# Tuning a minibinder against a DUF7336 protein

Our starting design is a 63-residue minibinder that lays two strands against a DUF7336 domain-containing protein from Bacteroidota. The target sequence may be just one domain of that protein.

Target: MKTVFILHHSYELEEYEETKLIGAYSTREQTELAINRLKDKNGFKYRPDAFEISEYELDQDNWTEGFATMTTIQVKSKNDTWITVQAECLPNNQYQICELYENDLLGEFKHLDIVECEEKENDLFAVKLISKSDTQSRNDER

Starting binder: FRFTFQVPRSFRVYFYYHEFDDKYRLENYLFEKDGDKPLYLIIAFVTKEDGKYKIDVFIRRLR

Here is the predicted structure of the unmutated complex.
Amino acid sequence: MKTVFILHHSYELEEYEETKLIGAYSTREQTELAINRLKDKNGFKYRPDAFEISEYELDQDNWTEGFATMTTIQVKSKNDTWITVQAECLPNNQYQICELYENDLLGEFKHLDIVECEEKENDLFAVKLISKSDTQSRNDER
Amino acid sequence: FRFTFQVPRSFRVYFYYHEFDDKYRLENYLFEKDGDKPLYLIIAFVTKEDGKYKIDVFIRRLR
């Protein structure tokens, strides 16, 4: 029931953008007042539209189901070339390919498949199918 | 290349991969468990120079 408002400001540093935690505030009004105090200060005045207000409940855990580690792996495309995809790291050198947003580039190994990889020169290459996502959903055939 | 990050397990991750010339852009949209709009976007801009990769990471909260 109790909430807190967190204020961030983002600024471009060379080739990436960093976000600063400005403060935590009891109300949105207090947060807006903080923006007004800061928007004309050096640095902030160059990006006055980069303040972000976020609302969180106090005394409520985040990450309640734990975390996943994501990494990039190399998979074969439908054109038999290596492409980079995002995958969740699983135990025993296994990786679950993340869902593609709007892309049908994948070859043998599809999104949500679990694969085993080999490391070559600090890159991970999918070499073996461990589990297909769609096959598990059709397993109740008797 | 390797680009690694951690997310709450309650988030669903959708990615988009874009390659042109020797540049790559990997976009990861993070959705809350029952959300129909992404909450975070994590972008890796990857440039290949002389067989080495330079990775620049950009994180935006979208809501």

The binder's F3, F5, V7 and R9 pair backbone to backbone with the target's T72, M70, A68 and G66. On its second strand, F15 pairs with target E99 and Y101. Two binder arginines, R2 and R9, form salt bridges with target E119 and E88.

All structures and binding changes here are computed, not measured. Each trial makes substitutions in the binder and is compared with the running best, initially the starting design.

## Trial 1: F1Y, R2I

Q: Suppose F1Y and R2I were present. Would this become a poorer binder?

A: No, it is predicted to be about as good. Y1 keeps the contacts of F1. I2 still rests against target N122, D123 and L124, but loses arginine's salt bridge to E119 and hydrogen bond to N122. Binder F3 also loses a backbone hydrogen bond to target Q86. The salt bridge seems dispensable here, but we keep the starting design.

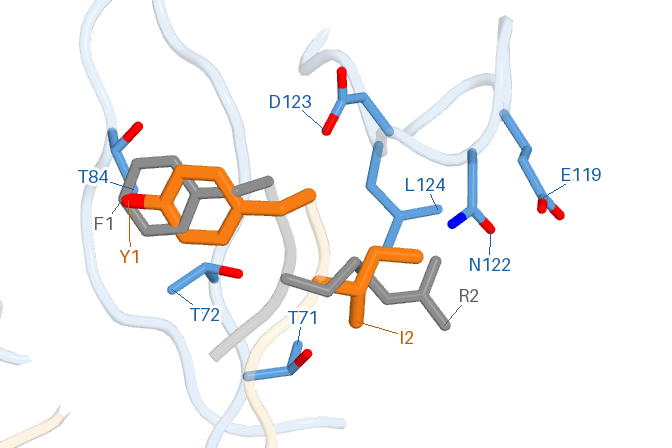
R2I and F1Y near target T84, E119 and L124, with old side chains gray, new ones orange and target residues blue. Here and below, any dashes link polar atoms that lie close in one sampled model; only those that persist from model to model count as bonds in the text.

## Trial 2: R2Q, F5H

Q: What happens to binding if we go with R2Q and F5H?

A: Predicted binding gets weaker. Q2 replaces the salt bridge to target E119 with a hydrogen bond. H5 still touches target M70, but hydrogen-bonds to Q86 where phenylalanine packed against it. Since trial 1 tolerated losing the bridge, the more polar ring is the likelier cost, though it isn't tested alone.

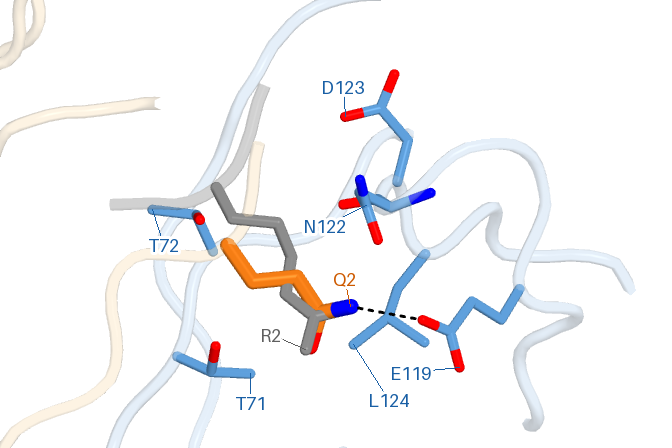
R2Q beside target E119, N122 and L124.

## Trial 3: P8D, Y17D, D56A

Q: Can you tell me whether P8D, Y17D and D56A improve or worsen binding?

A: They worsen it greatly in the prediction, leaving no reliable bound structure. Binder P8 lay against target W63, and Y17 against target T84. Aspartate is a poor replacement for either ring's packing surface, which may outweigh any relief from removing D56's charge near target E15.

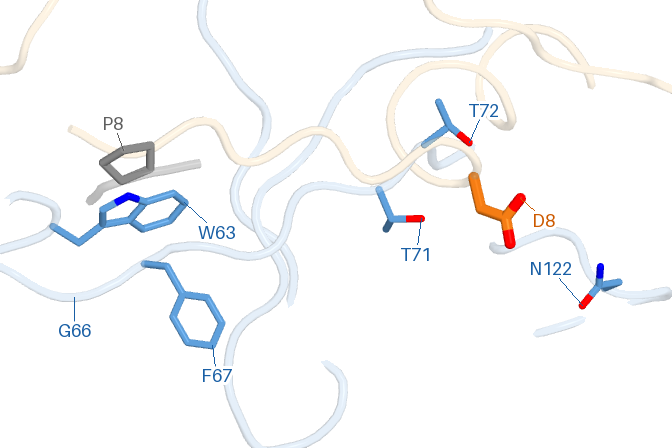
P8D near target W63, G66 and F67, with the variant laid onto the earlier pose.

## Trial 4: L26Q, N28Q

Q: Might you tell me if L26Q and N28Q make this a weaker binder?

A: Yes, the model expects a weaker one. L26 only grazed the target, but N28 packed against target Q86 and hydrogen-bonded to it. Neither glutamine holds a lasting contact. The binder shifts, and its F1 and F3 lose hydrogen bonds to target T72. Asparagine's shorter reach may suit position 28.

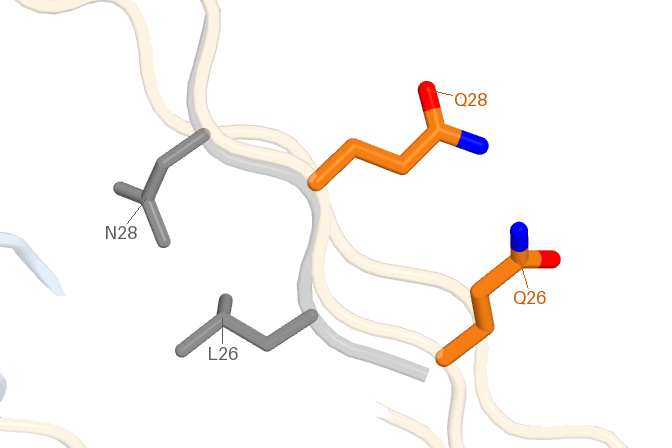
N28Q and L26Q, with the old binder laid onto the new pose and no target residue close enough to draw.

## Trial 5: F3Y, V7S

Q: Do F3Y and V7S make this a weaker binder?

A: Yes, far weaker by prediction, with no dependable placement on the target. Binder F3 bonded through its backbone to target T72 and Q86, while V7 paired with A68 and packed against M70. Serine offers less nonpolar surface and favors strands less than valine, a plausible cause, though tyrosine's added hydroxyl could also contribute.

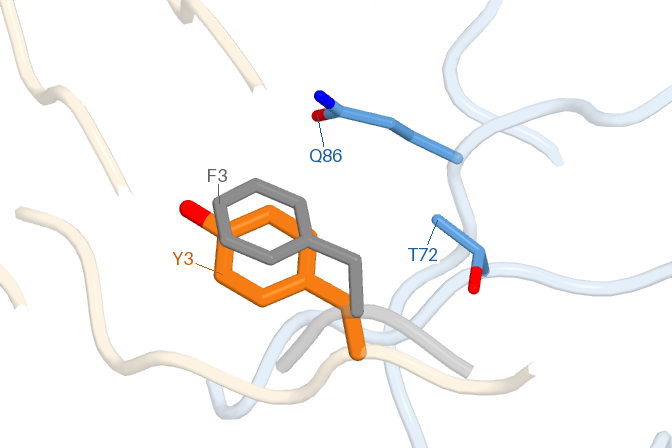
F3Y beside target T72 and Q86.

## Trial 6: R9K, Y14L, Y16R

Q: Suppose R9K, Y14L and Y16R were present. Would this become a poorer binder?

A: No, a better one is predicted. K9 preserves arginine's contacts, including the salt bridge to target E88, and R16 lies against target Y101 as tyrosine did. L14 gives up a hydrogen bond to target E99 but now packs along E99, L100 and Y101. Binder R12 also gains a salt bridge to E99. Broader packing and charge pairing may both help, and all three substitutions enter the running best.

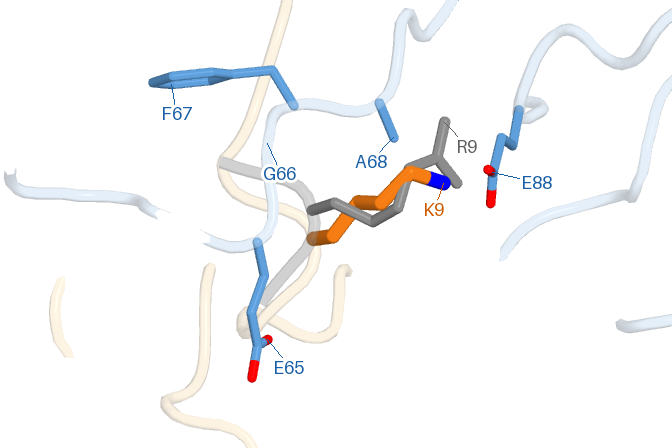
R9K among target E65, G66, F67, A68 and E88.

## Trial 7: R2K

Q: What happens to binding if we go with R2K?

A: Nothing much; the prediction is roughly unchanged. Lysine keeps the salt bridge to target E119 and the packing on N122 and L124, losing only the hydrogen bond to N122's backbone. The running best keeps arginine.

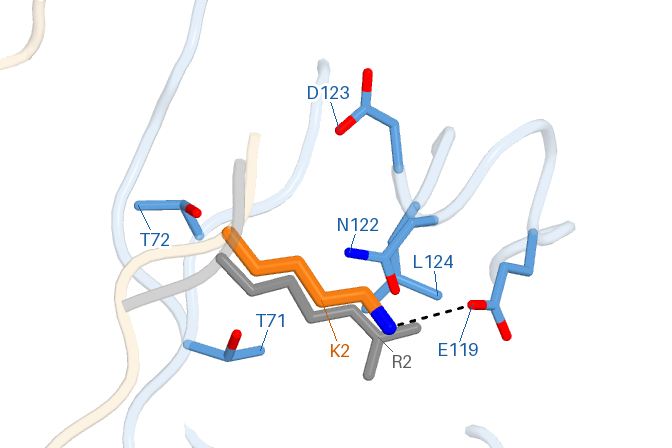
R2K near target E119, N122 and L124.

## Trial 8: F1Y, F3L

Q: Can you tell me whether F1Y and F3L improve or worsen binding?

A: They worsen predicted binding. Y1 adds packing on target T72 and a hydrogen bond to T84. However, L3 loses the backbone hydrogen bond to target Q86, and binder K9 loses its bridge to E88. F1Y was tolerated in trial 1, so suspicion falls on removing the ring at position 3.

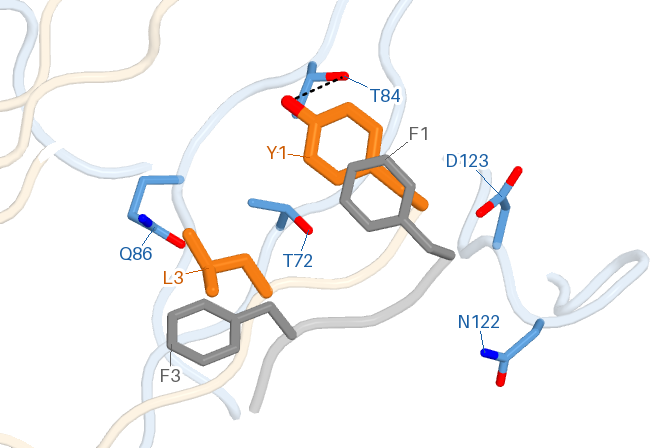
F1Y and F3L near target T72, T84, Q86 and D123.

## Trial 9: F3I, F15L

Q: I was wondering whether F3I and F15L make this a weaker binder.

A: Yes, weaker, according to the model. I3 keeps phenylalanine's backbone bonds. L15 stays paired with target E99 and Y101 and packed on V85, Q86 and L100, losing only T84. That small difference hardly explains the result, although this is another setback involving F3.

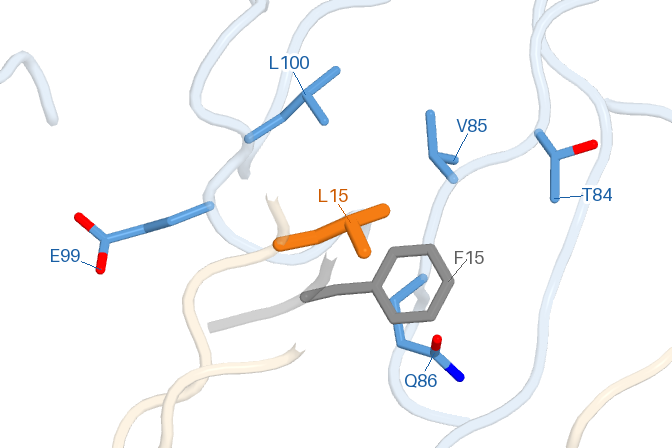
F15L near target T84, V85, Q86 and L100.

## Trial 10: F1N, V7L, F58Y

Q: Do F1N, V7L and F58Y make this a weaker binder?

A: Yes, predicted binding is much weaker, and the model cannot place the binder reliably. Asparagine removes the ring that lay on target T84, while leucine may fit beside target M70 less well than compact valine. Binder F58 had no regular target contact, so any effect there may be indirect. The three effects can't be separated.

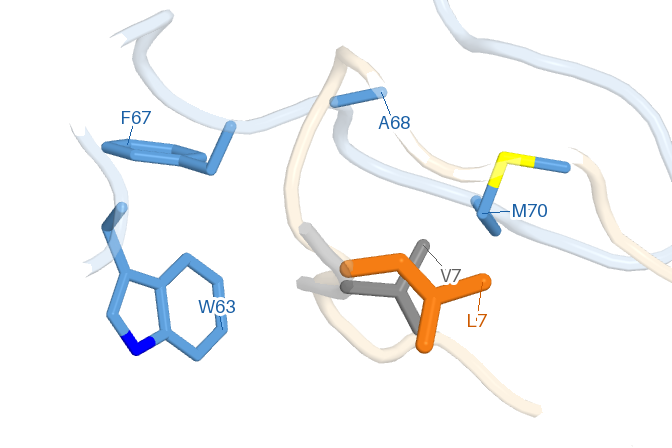
V7L beside target W63, F67, A68 and M70.

## Trial 11: F15L, I59V

Q: Suppose F15L and I59V were present. Would this become a poorer binder?

A: No, it is expected to be about as good. L15 loses packing on target T84 and Q86 but retains V85 and L100, and binder V13 gains a backbone bond to target E99. Position 59 just brushes target E17 either way. Neither substitution is kept, but leucine looks acceptable at 15, pointing toward F3I as the trouble in trial 9.

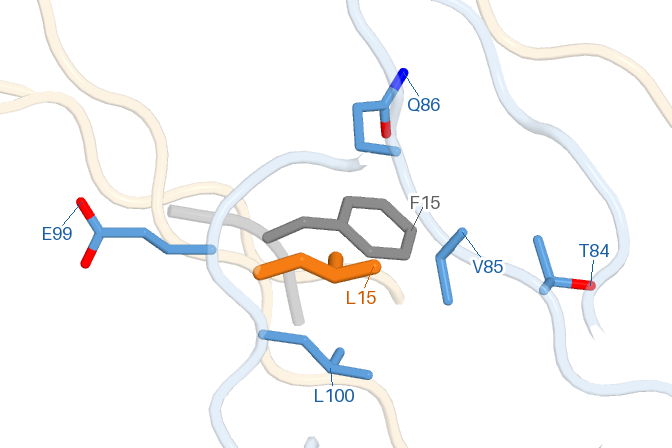
F15L next to target V85, E99 and L100.

## Trial 12: F5L, F15G, F58Y

Q: What happens to binding if we go with F5L, F15G and F58Y?

A: Predicted binding gets far weaker, with no trustworthy complex. Leucine shrinks the side chain that covered target M70 and Q86. Glycine removes the one lying on target V85 and L100, and may loosen the binder's second strand. Both are plausible causes, but F58Y also appeared in trial 10 and can't be cleared.

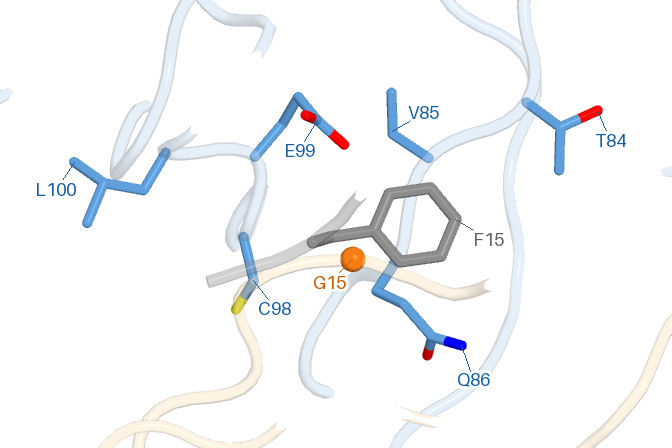
F15G near target V85, Q86, C98 and L100.

## Trial 13: F1L, R2I, P8S

Q: Can you tell me whether F1L, R2I and P8S improve or worsen binding?

A: They worsen it sharply in the model, which finds no convincing binding position. Binder F1 touched target T84, R2 bridged to E119, and P8 packed against W63 and F67. R2I was tolerated earlier, so losing the aromatic ring or proline's rigid shape seems the likelier cause.

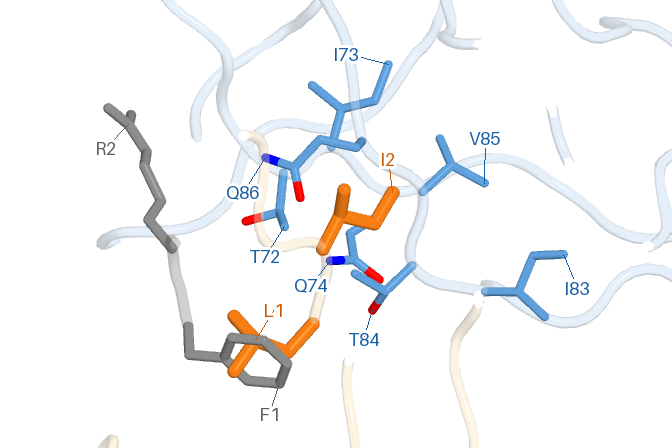
R2I and F1L near target T72, T84 and Q86, with the variant laid onto the earlier pose.

## Trial 14: F15L, V57S

Q: Might you tell me if F15L and V57S make this a weaker binder?

A: Not weaker; stronger, in fact, by prediction. L15 again retains packing on target V85 and L100 while giving up T84 and Q86, and binder V13 gains its backbone bond to target E99. Those changes also occurred in neutral trial 11, hinting at a role for V57S. Neither valine nor serine there holds a target contact, so the gain is unexplained. Both substitutions join the running best.

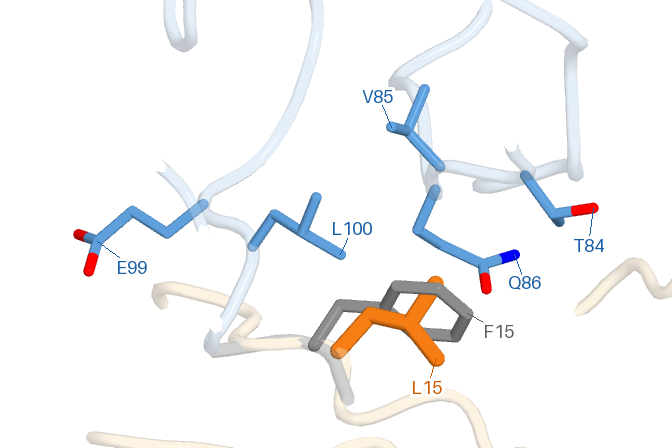
F15L beside target T84, V85 and L100.

## Trial 15: R2K

Q: Does R2K make this a weaker binder?

A: No, a stronger one is predicted. Lysine keeps the bridge to target E119 and the packing on L124, trading a hydrogen bond to N122 for packing against it. The same substitution was neutral in trial 7, so its benefit may depend on the rest of the binder. K2 is carried forward.

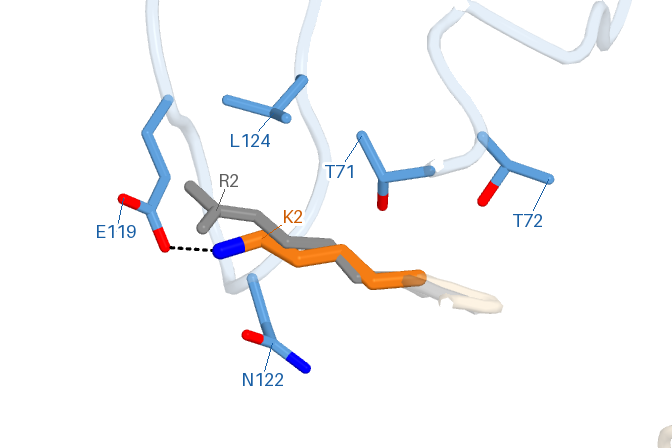
R2K beside target E119, N122 and L124.

## Trial 16: Y17E, Y24I

Q: Suppose Y17E and Y24I were present. Would this become a poorer binder?

A: No, the model favors it. The binder's new E17 only skims target T84, where tyrosine packed, and position 24 makes no persistent contact before or after. Binder S10 gains a hydrogen bond to target E65, but the contacts offer little other explanation. Both substitutions are kept.

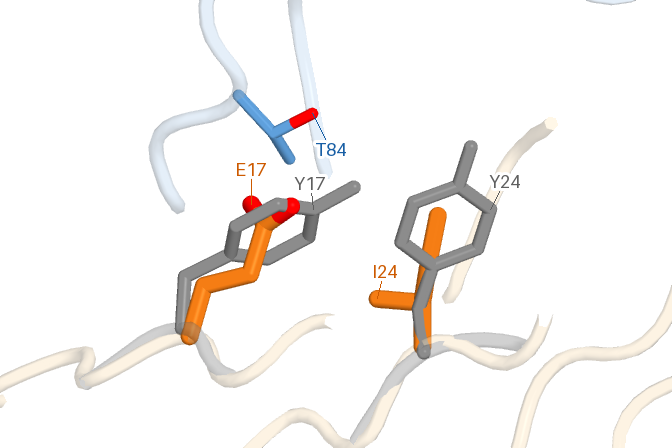
Y17E and Y24I with target T84, the old binder laid onto the new pose.

## What this target wants

The overall best comes from trial 16 and carries R2K, R9K, Y14L, F15L, Y16R, Y17E, Y24I and V57S. It is predicted to bind far better than the start, with a confidently modelled interface.

Final binder: FKFTFQVPKSFRVLLREHEFDDKIRLENYLFEKDGDKPLYLIIAFVTKEDGKYKIDSFIRRLR

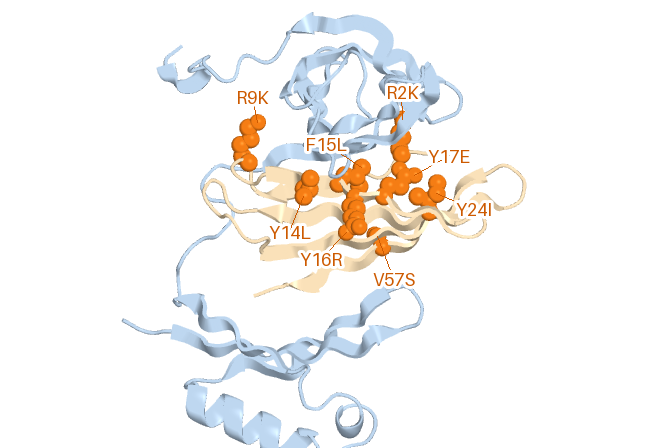
The final complex, with the target pale blue, the binder pale orange and side chains that differ from the start as orange spheres.

The predictions favor a binder that pairs its backbone with target G66 through T72, and with E99 and Y101. Along the first stretch, they favor binder F3, nonpolar F5 and V7 against target M70, and P8 against W63. An aromatic residue at position 1 also looks safest.

Lysines at binder positions 2 and 9 suit target E119 and E88, though the charge at 2 appears optional. Leucines at 14 and 15 supply nonpolar packing around target L100, R16 lies on Y101, and short, polar N28 meets Q86.

The predictions argue against replacing binder F3, V7 or P8, putting histidine at 5 or glycine at 15, lengthening N28, or introducing F58Y. Each was tried only alongside other substitutions, so these cautions remain inferences.